# Side-chain replacements in a nanobody against a Burkholderia fimbrial subunit

The target is the CS1 type fimbrial major subunit from the Burkholderia cepacia complex.

Target sequence: MTTKRIMLAIGAVTMTMAGLAHADTTSQTINIRADVPSGSSYIQPLDGWNAHTNVKFNYDVFSKKLQAPQPIALQMQNDQGGGKGGVINASLAEPAVLSDGTSGDDIPVAVTISSKSVPTAVTLTTTPQPIYNDAAGAVNNGSLAMSADASKTPNLGTHYEGTVDLVFDFQPATSS

Starting nanobody, numbered sequentially along the chain: EVQLVESGGGLVQAGGSLRLSCVASGIISSTDALAWYRQPPGNERDWVATIQDGKTYYADSVKGRFTVSRDNAKNTLYLQMNSLEPEDTATYYCWDFDEGIWGQGTLVTVSS

Predicted structure:
């Protein structure tokens, strides 16, 4: 079976410091597609979230931390046809960060995915990990969540932005 | 349309216990995978526990202290929280994998 690589990019824009006005400056196109020889294989936002939607981390002045948005509902499937399903592996093309553009001030962003068939939070790295494993190829709902590294304090008066570049790998079920 | 409603949150002293409920209202075609998440004040929403087809899964931070369960006749998901710590303070949300929806949340505050 042929495996296809699909990239998903999510832009993040952070407003920091009370009393300073910063406009959100980044949006990212997010497309989740797969081409497979048969069946239906895809991963996409469930609730009409589109390629131009900005994911915004808000600064909480009391905790002095970036607050992530609500998790994004996903829908996914790897239907290989003939009543057979498969696996979707996910990884980051590169580590996800929020950057202010200067001197290595990056704040790491953790990205997790869950699905009905892999119902725990899977923290993504650059190494592929299964986030869907359905032997019948059923549609799974899932969740994509992002969090900023709580050990990092954002620099005052700065603007952070970045992308999350997701890679999905659609494989057939293990041979019997 | 299905809605999820959490309840049972409140103020409790460290070492104490609470039981949260999540009741599904409306017509449910199939619900066999449900989860609890929590969002500490000023922090991110983190996965806590999942129950699917009688199997349970827990985040490392809550293993041995929290128990997820469900009553299918009542369309109710439970989270029994024991040995609570201040770090457990959060708004707790339920998530339905089959419907792809979140609940509105219930606040748990653990005082030291």
């Amino acid at each position: 079976m042929t495996t296809k690589r699909i990239m998903l990019a999510i832009g993040a824009v952070t407003m920091t410091m009370a009393g300073l006005a910063h406009a959100d400056t980044t949006s990212q196109t997010i497309n989740i597609r797969a081409d497979v020889p048969s069946g239906s294989s895809y991963i996409q936002p469930l609730d009409g979230w589109n390629a131009h939607t900005n994911v915004k981390f808000n600064y909480d002045v009391f905790s002095k931390k970036l607050q992530a948005p609500q998790p994004i509902a996903l829908q996914m499937q790897n239907d290989q046809g003939g009543g057979k399903g498969g696996v979707i592996n996910a990884s980051l093309a590169e580590p996800a960060v929020l950057s202010d553009g200067t001197s290595g001030d990056d704040i790491p962003v953790a990205v997790t995915i869950s699905s009905k068939s892999v119902p725990t939070a899977v923290t993504l790295t650059t190494t592929p990990q299964p986030i869907y494993n359905d032997a019948a190829g059923a549609v799974n709902n899932g969740s994509l969540a992002m969090s900023a590294d709580a050990s990092k304090t954002p620099n005052l008066g700065t603007h952070y932005e970045g992308t999350v570049d997701l890679v999905f790998d659609f494989q057939p079920a293990t041979s019997s | 349309e299905v809605q999820l409603v959490e309840s049972g949150g409140g103020l409790v002293q460290a070492g104490g216990s609470l039981r949260l409920s999540c009741v599904a209202s409306g017509i449910i075609s199939s619900t066999d995978a449900l989860a609890w998440y929590r969002q500490p004040p000023g922090n991110e929403r983190d996965w806590v526990a999942t129950i699917q087809d009688g199997k349970t899964y827990y985040a490392d931070s809550v293993k041995g202290r929290f128990t997820v369960s469900r009553d299918n006749a009542k369309n109710t998901l439970y989270l029994q929280m024991n040995s609570l710590e201040p770090e457990d303070t959060a708004t707790y949300y339920c998530w339905d994998f089959d419907e792809g929806i979140w609940g509105q949340g219930t606040l748990v505050t653990v005082s030291s």

All structures and binding outcomes here come from computation, not from measurement.

## 1. Glu99→Phe

The starting nanobody is the first template. Its Glu99, in CDR3, only grazes the target's Leu46 and Asn141. With phenylalanine there, the mutant scores level with the template, which is kept. The ring merely brushes Asn141, while the binder's Asp32 gains packing against the target's Lys116. Position 99 probably lies too far out for a hydrophobic group to bury much surface.

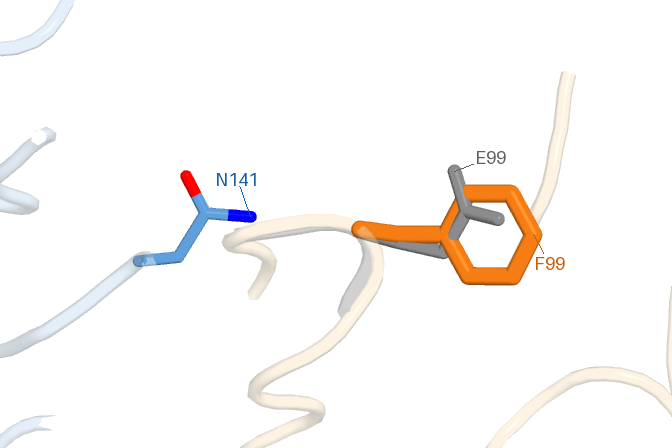
Glu99→Phe beside the target's Asn141, with the old side chain in gray, the new one in orange and target residues in blue. In every panel, a dashed line is a polar contact in that particular model; the text follows the consensus of the predictions, so the two can differ.

## 2. Asp98→Ser

Asp98 of CDR3 lies against the target's Lys116 and forms a salt bridge with it, while its backbone hydrogen-bonds to the target's Asn141. Serine is predicted to impair binding. The mutant has no reliable placement on the target, plausibly because a short, neutral hydroxyl cannot stand in for the carboxylate that pairs with the lysine.

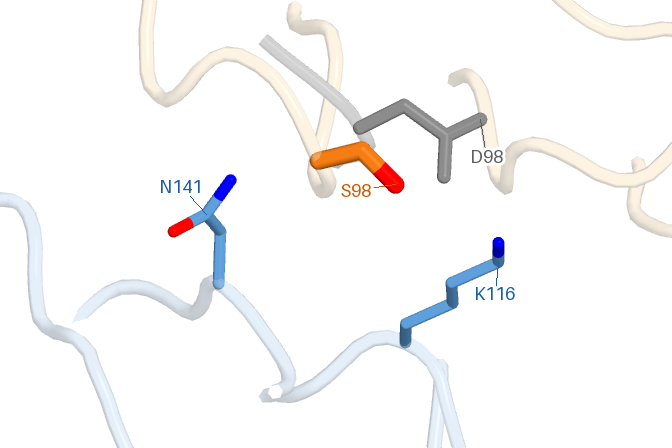
Asp98→Ser, laid onto the template's pose, with the target's Lys116 and Asn141.

## 3. Asp98→Arg

This replacement reverses the charge of the binder residue that pairs with the target's Lys116. The predicted effect is negative, and again no dependable complex emerges. Arginine would bring like charges together, but since neutral serine also does poorly, the simplest explanation is loss of the acid. Asp98 stays.

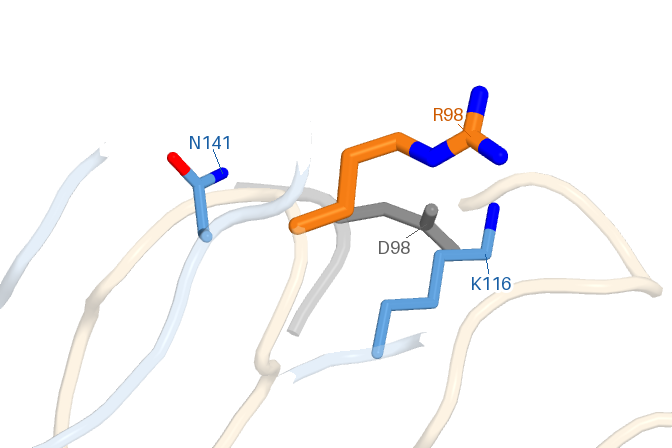
Asp98→Arg, laid onto the template's pose, with the target's Lys116 and Asn141.

## 4. Phe97→Gly

Phe97 in CDR3 nestles among the target's Ser114, Ser115, Lys116, Pro119 and Gly142, with a backbone hydrogen bond to Asn141. The glycine mutant scores below the template, and its pose is uncertain. Removing the ring would leave a gap where target strands and a loop meet, and glycine may also loosen CDR3.

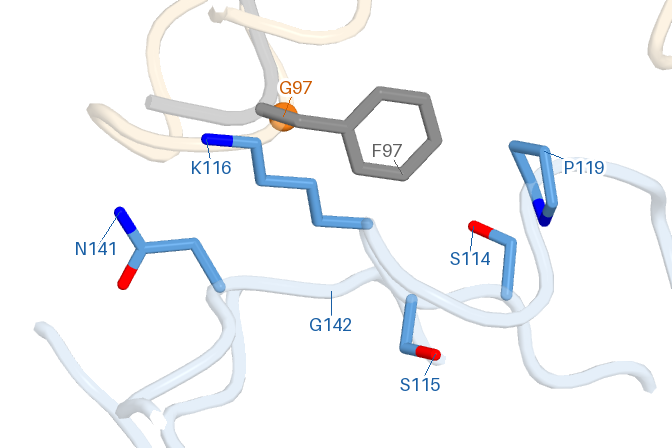
Phe97→Gly, laid onto the template's pose, with the target's Ser114, Ser115, Lys116, Pro119, Asn141 and Gly142.

## 5. Asp32→Ser

From CDR1, Asp32 makes its own salt bridge to the target's Lys116. Serine is predicted to be harmless, though it offers no advantage and is not adopted. It holds no lasting contact with the target; the binder's Ala33 also leaves Lys116, and its Trp95 leaves the target's Ala73. This bridge appears dispensable, perhaps because Asp98 can satisfy the lysine alone.

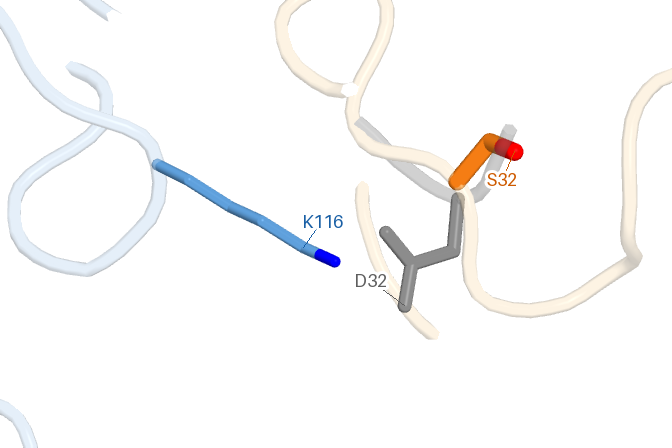
Asp32→Ser near the target's Lys116.

## 6. Phe97→Asp

Here an acid takes the place of the binder ring that sits between the target's Lys116, Pro119 and Gly142. It is predicted to be harmful, and the nanobody finds no convincing position. Despite the nearby lysine, the site seems to need nonpolar bulk, and a carboxylate would be costly to strip of water.

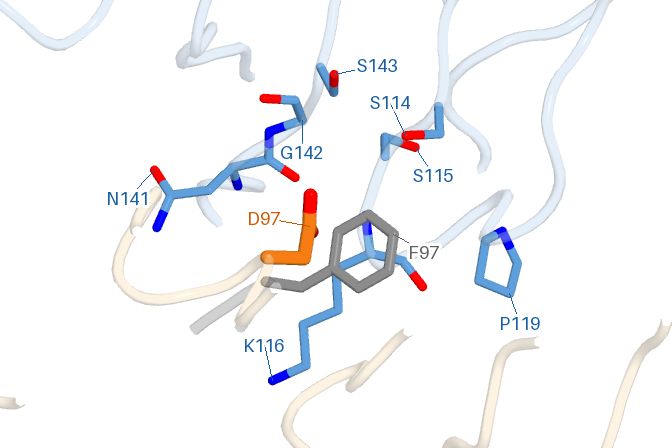
Phe97→Asp, laid onto the template's pose, with the target's Ser114 to Lys116, Pro119 and Asn141 to Ser143.

## 7. Gly100→Ala

Gly100, in CDR3, has only glancing contact with the target's Leu46, Ala73 and Asn141. Alanine is predicted to improve binding, and this mutant becomes the template. Ala100 now rests against Asn141, although the binder's Trp95 loses its contact with Ala73. The methyl group probably fills a small space and may also restrain the loop.

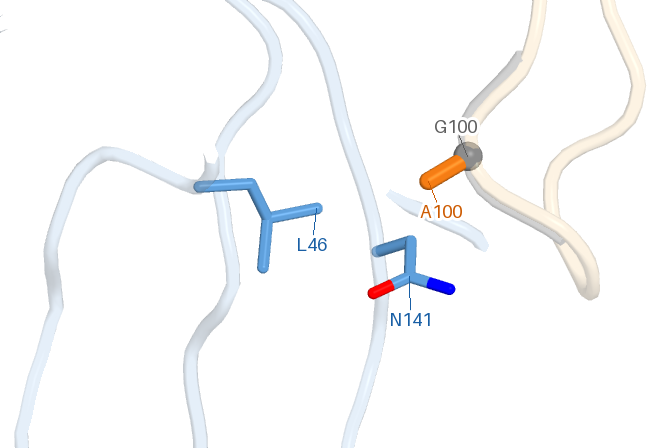
Gly100→Ala with the target's Leu46 and Asn141.

## 8. Trp95→Gln

In the new template, Trp95 at the base of CDR3 lies over the target's Gly142. The glutamine mutant scores far below the template and cannot be placed with confidence. Glycine leaves the strand's backbone exposed, a flat surface that likely suits a broad indole better than a flexible amide.

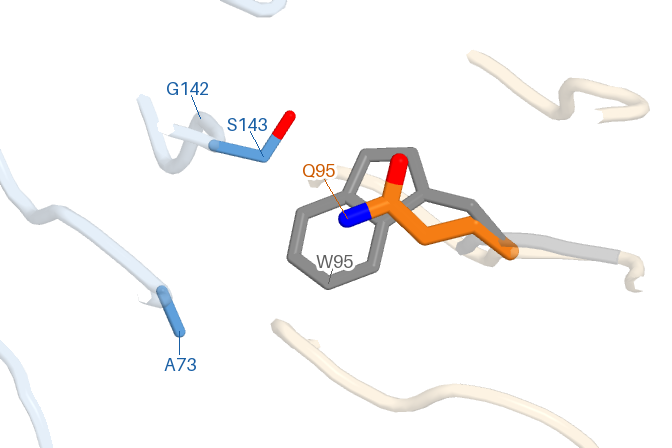
Trp95→Gln, laid onto the template's pose, with the target's Ala73, Gly142 and Ser143.

## 9. Ala33→Tyr

The methyl group of Ala33, in CDR1, touches the target's Lys116. The predicted effect of tyrosine is strongly negative, and the binding arrangement becomes uncertain. Aromatic rings can pair well with lysine, but there is probably no room for one here.

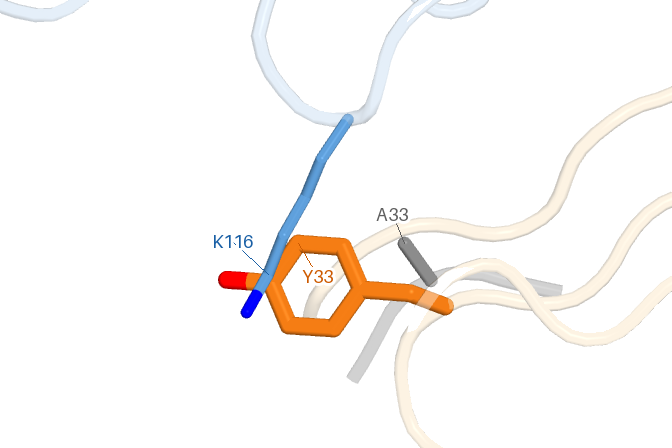
Ala33→Tyr near the target's Lys116.

## 10. Phe97→Val

Valine keeps hydrophobic character at the binder position that spans the target's Ser114 to Lys116, Pro119 and Gly142. It is predicted to impair binding severely, with no trustworthy pose. Being nonpolar is apparently not enough, as a short, branched side chain would lack the ring's reach.

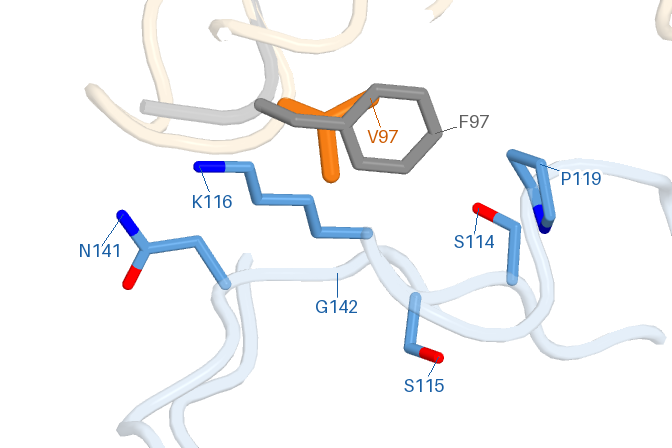
Phe97→Val, laid onto the template's pose, with the target's Ser114 to Lys116, Pro119, Asn141 and Gly142.

## 11. Phe97→His

Histidine offers a different ring to the same cluster around the target's Lys116 and Pro119. This mutant scores far below the template and lacks a well-defined complex. Imidazole is smaller and more polar than phenyl, so the replacements at 97 together suggest that both size and hydrophobicity matter. Phe97 is retained.

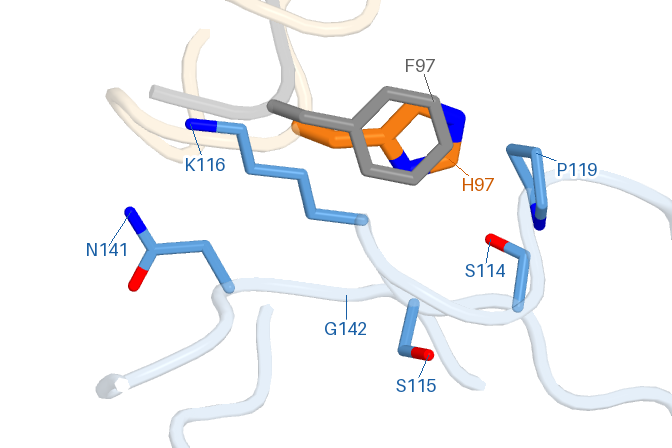
Phe97→His, laid onto the template's pose, with the target's Ser114 to Lys116, Pro119, Asn141 and Gly142.

## 12. Ala33→Ser

This replacement adds a hydroxyl to the binder's methyl group beside the target's Lys116. The predicted effect is neutral, so alanine remains. Ser33 still lies against the lysine. The binder's Asp32 loses its salt bridge, while framework Glu44 gains packing and a hydrogen bond to the backbone of the target's Ala68. Small size seems to count for more than polarity at 33.

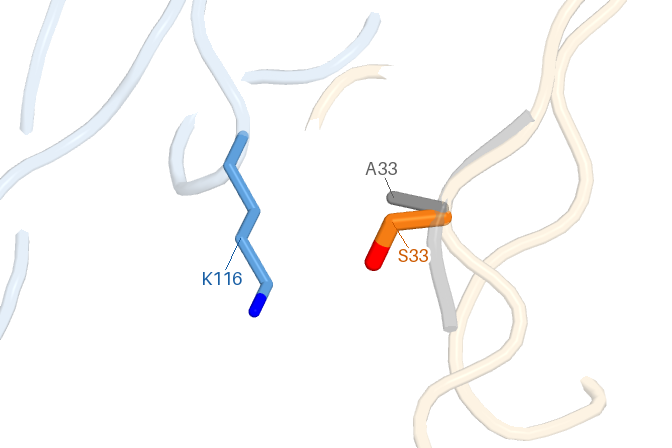
Ala33→Ser with the target's Lys116.

## 13. Trp95→Arg

The binder's indole over the target's Gly142 gives way to a long, charged side chain. Arginine is predicted to be harmful, and the mutant settles into no reliable pose. Like glutamine, it presumably cannot reproduce the rigid aromatic surface, which may also support CDR3 itself. Trp95 stays.

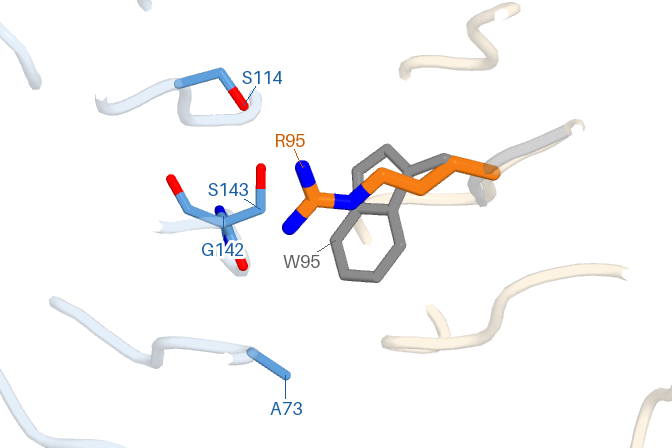
Trp95→Arg, laid onto the template's pose, with the target's Ala73, Ser114, Gly142 and Ser143.

## 14. Glu99→Asp

The binder's Glu99 now just skims the target's Asn141, and aspartate shortens it while keeping the charge. Predicted binding is essentially unchanged, and the template stands. Asp99 makes the same marginal contact, as expected of a position at the rim.

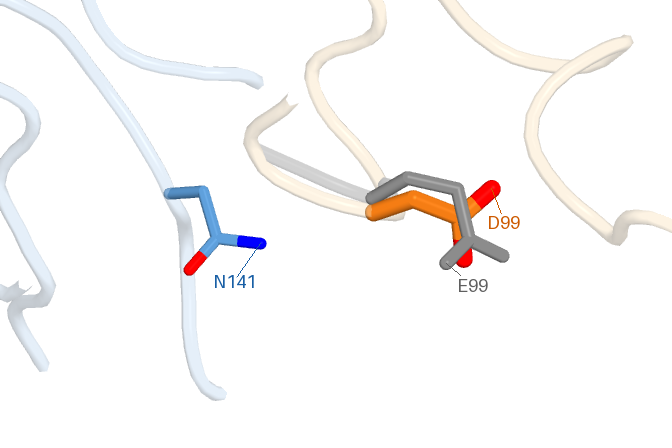
Glu99→Asp beside the target's Asn141.

## 15. Tyr57→Trp

Tyr57 of CDR2 covers Pro119 and Thr120 in a target loop. Tryptophan scores above the template and is carried forward with Ala100. It covers the same residues, and its wider face probably fits the proline better. The gain comes even though the binder loses the Asp32 salt bridge, the Ala33 packing and the Gln52 hydrogen bond at the target's Lys116, suggesting that these contacts are secondary.

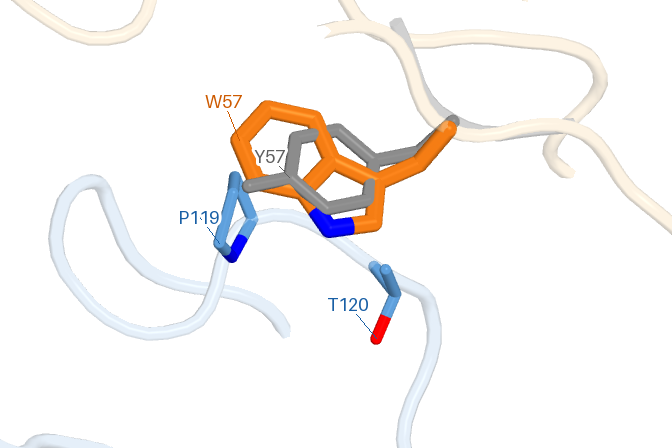
Tyr57→Trp against the target's Pro119 and Thr120.

## 16. Glu99→Arg

Arginine reverses the charge at the binder position that faintly touches the target's Asn141. The replacement is predicted to be helpful and joins the template. Arg99 still only grazes Asn141, so the contacts do not explain the gain. Removing the acid is unlikely to be the whole reason, since phenylalanine made no difference in the starting design.

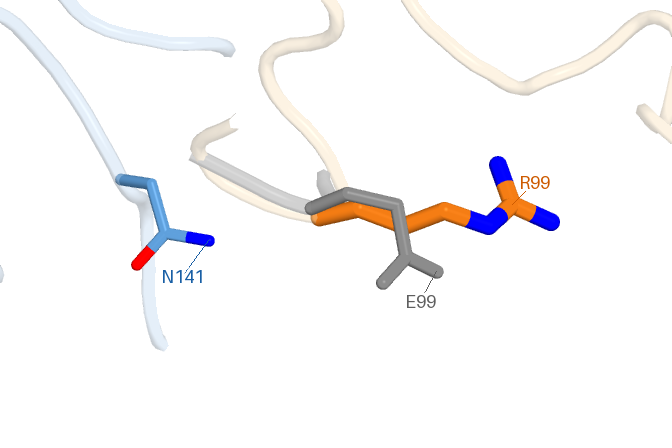
Glu99→Arg beside the target's Asn141.

## 17. Thr50→Ala

Thr50, in CDR2, presses against the target's Pro119 and hydrogen-bonds to its backbone. The predicted effect of alanine is positive, making this mutant the template. Ala50 keeps the packing, and the binder's framework Trp47 now hydrogen-bonds to the Pro119 backbone. The binder's Ala33 returns to the target's Lys116 as Gln52 stops packing there. The smaller side chain may let the target loop settle against Trp47, trading one hydrogen bond for another.

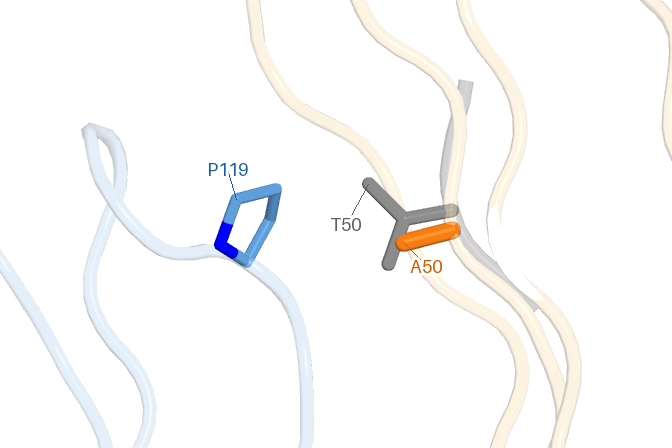
Thr50→Ala with the target's Pro119.

## 18. Ala33→Leu

With the binder's Ala33 back against the target's Lys116, leucine adds aliphatic bulk at that contact. It is predicted to be very harmful, leaving the pose unresolved, and alanine is kept. Given that serine is tolerated and tyrosine is not, crowding is the likely cause.

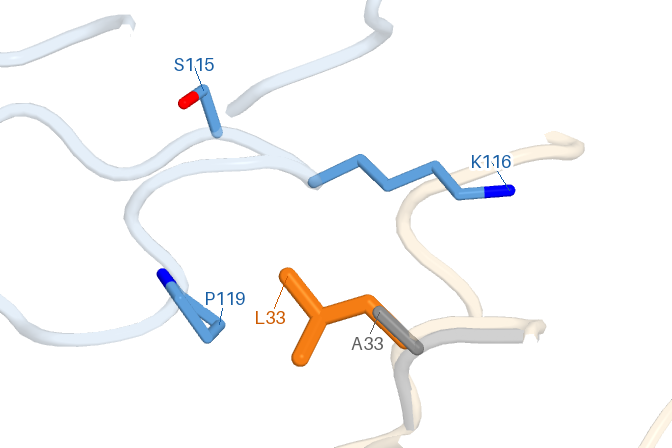
Ala33→Leu, laid onto the template's pose, with the target's Ser115, Lys116 and Pro119.

## What the predictions favor

The best design carries Thr50→Ala + Tyr57→Trp + Glu99→Arg + Gly100→Ala. It scores far above the starting nanobody, and its interface is modelled with confidence.

Final sequence: EVQLVESGGGLVQAGGSLRLSCVASGIISSTDALAWYRQPPGNERDWVAAIQDGKTWYADSVKGRFTVSRDNAKNTLYLQMNSLEPEDTATYYCWDFDRAIWGQGTLVTVSS

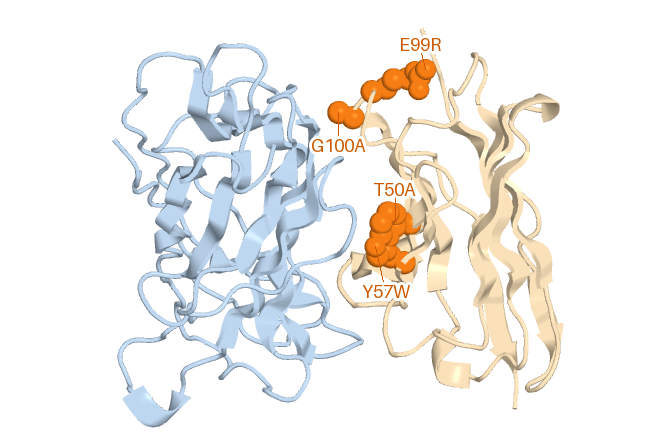
The final complex, with the target in pale blue, the binder in pale orange and side chains that differ from the start as orange spheres.

At the center, the predictions favor phenylalanine at binder position 97, between the target's Lys116 and Pro119, and aspartate at 98 to pair with Lys116. Both also hydrogen-bond through their backbones to the target's Asn141. Tryptophan is preferred at 95, although it is not among the final model's clear contacts and its role may be partly structural.

The target loop from Pro119 to Ala121 suits broad aromatic faces, supplied by the binder's Trp57 and Trp47, with a small alanine at 50. Alanine is also favored at binder position 100, against the target's Asn141. Arginine does best of the residues tried at 99, for no evident reason, and the acid at 32 appears optional.

The framework contributes too, though none of these positions was varied. The binder's Tyr37 hydrogen-bonds to the target's Ser114, Arg45 and Trp102 lie against the target's Pro71, and Gly42 to Glu44 hydrogen-bond to the target's Ser63, Gln67, Ala68 and Ala148.

The changes predicted to weaken binding, and so to avoid, are removing the acid at binder position 98, putting smaller or more polar residues at 97, exchanging the indole at 95 for a flexible polar chain, and adding bulk at 33, where alanine or serine fits.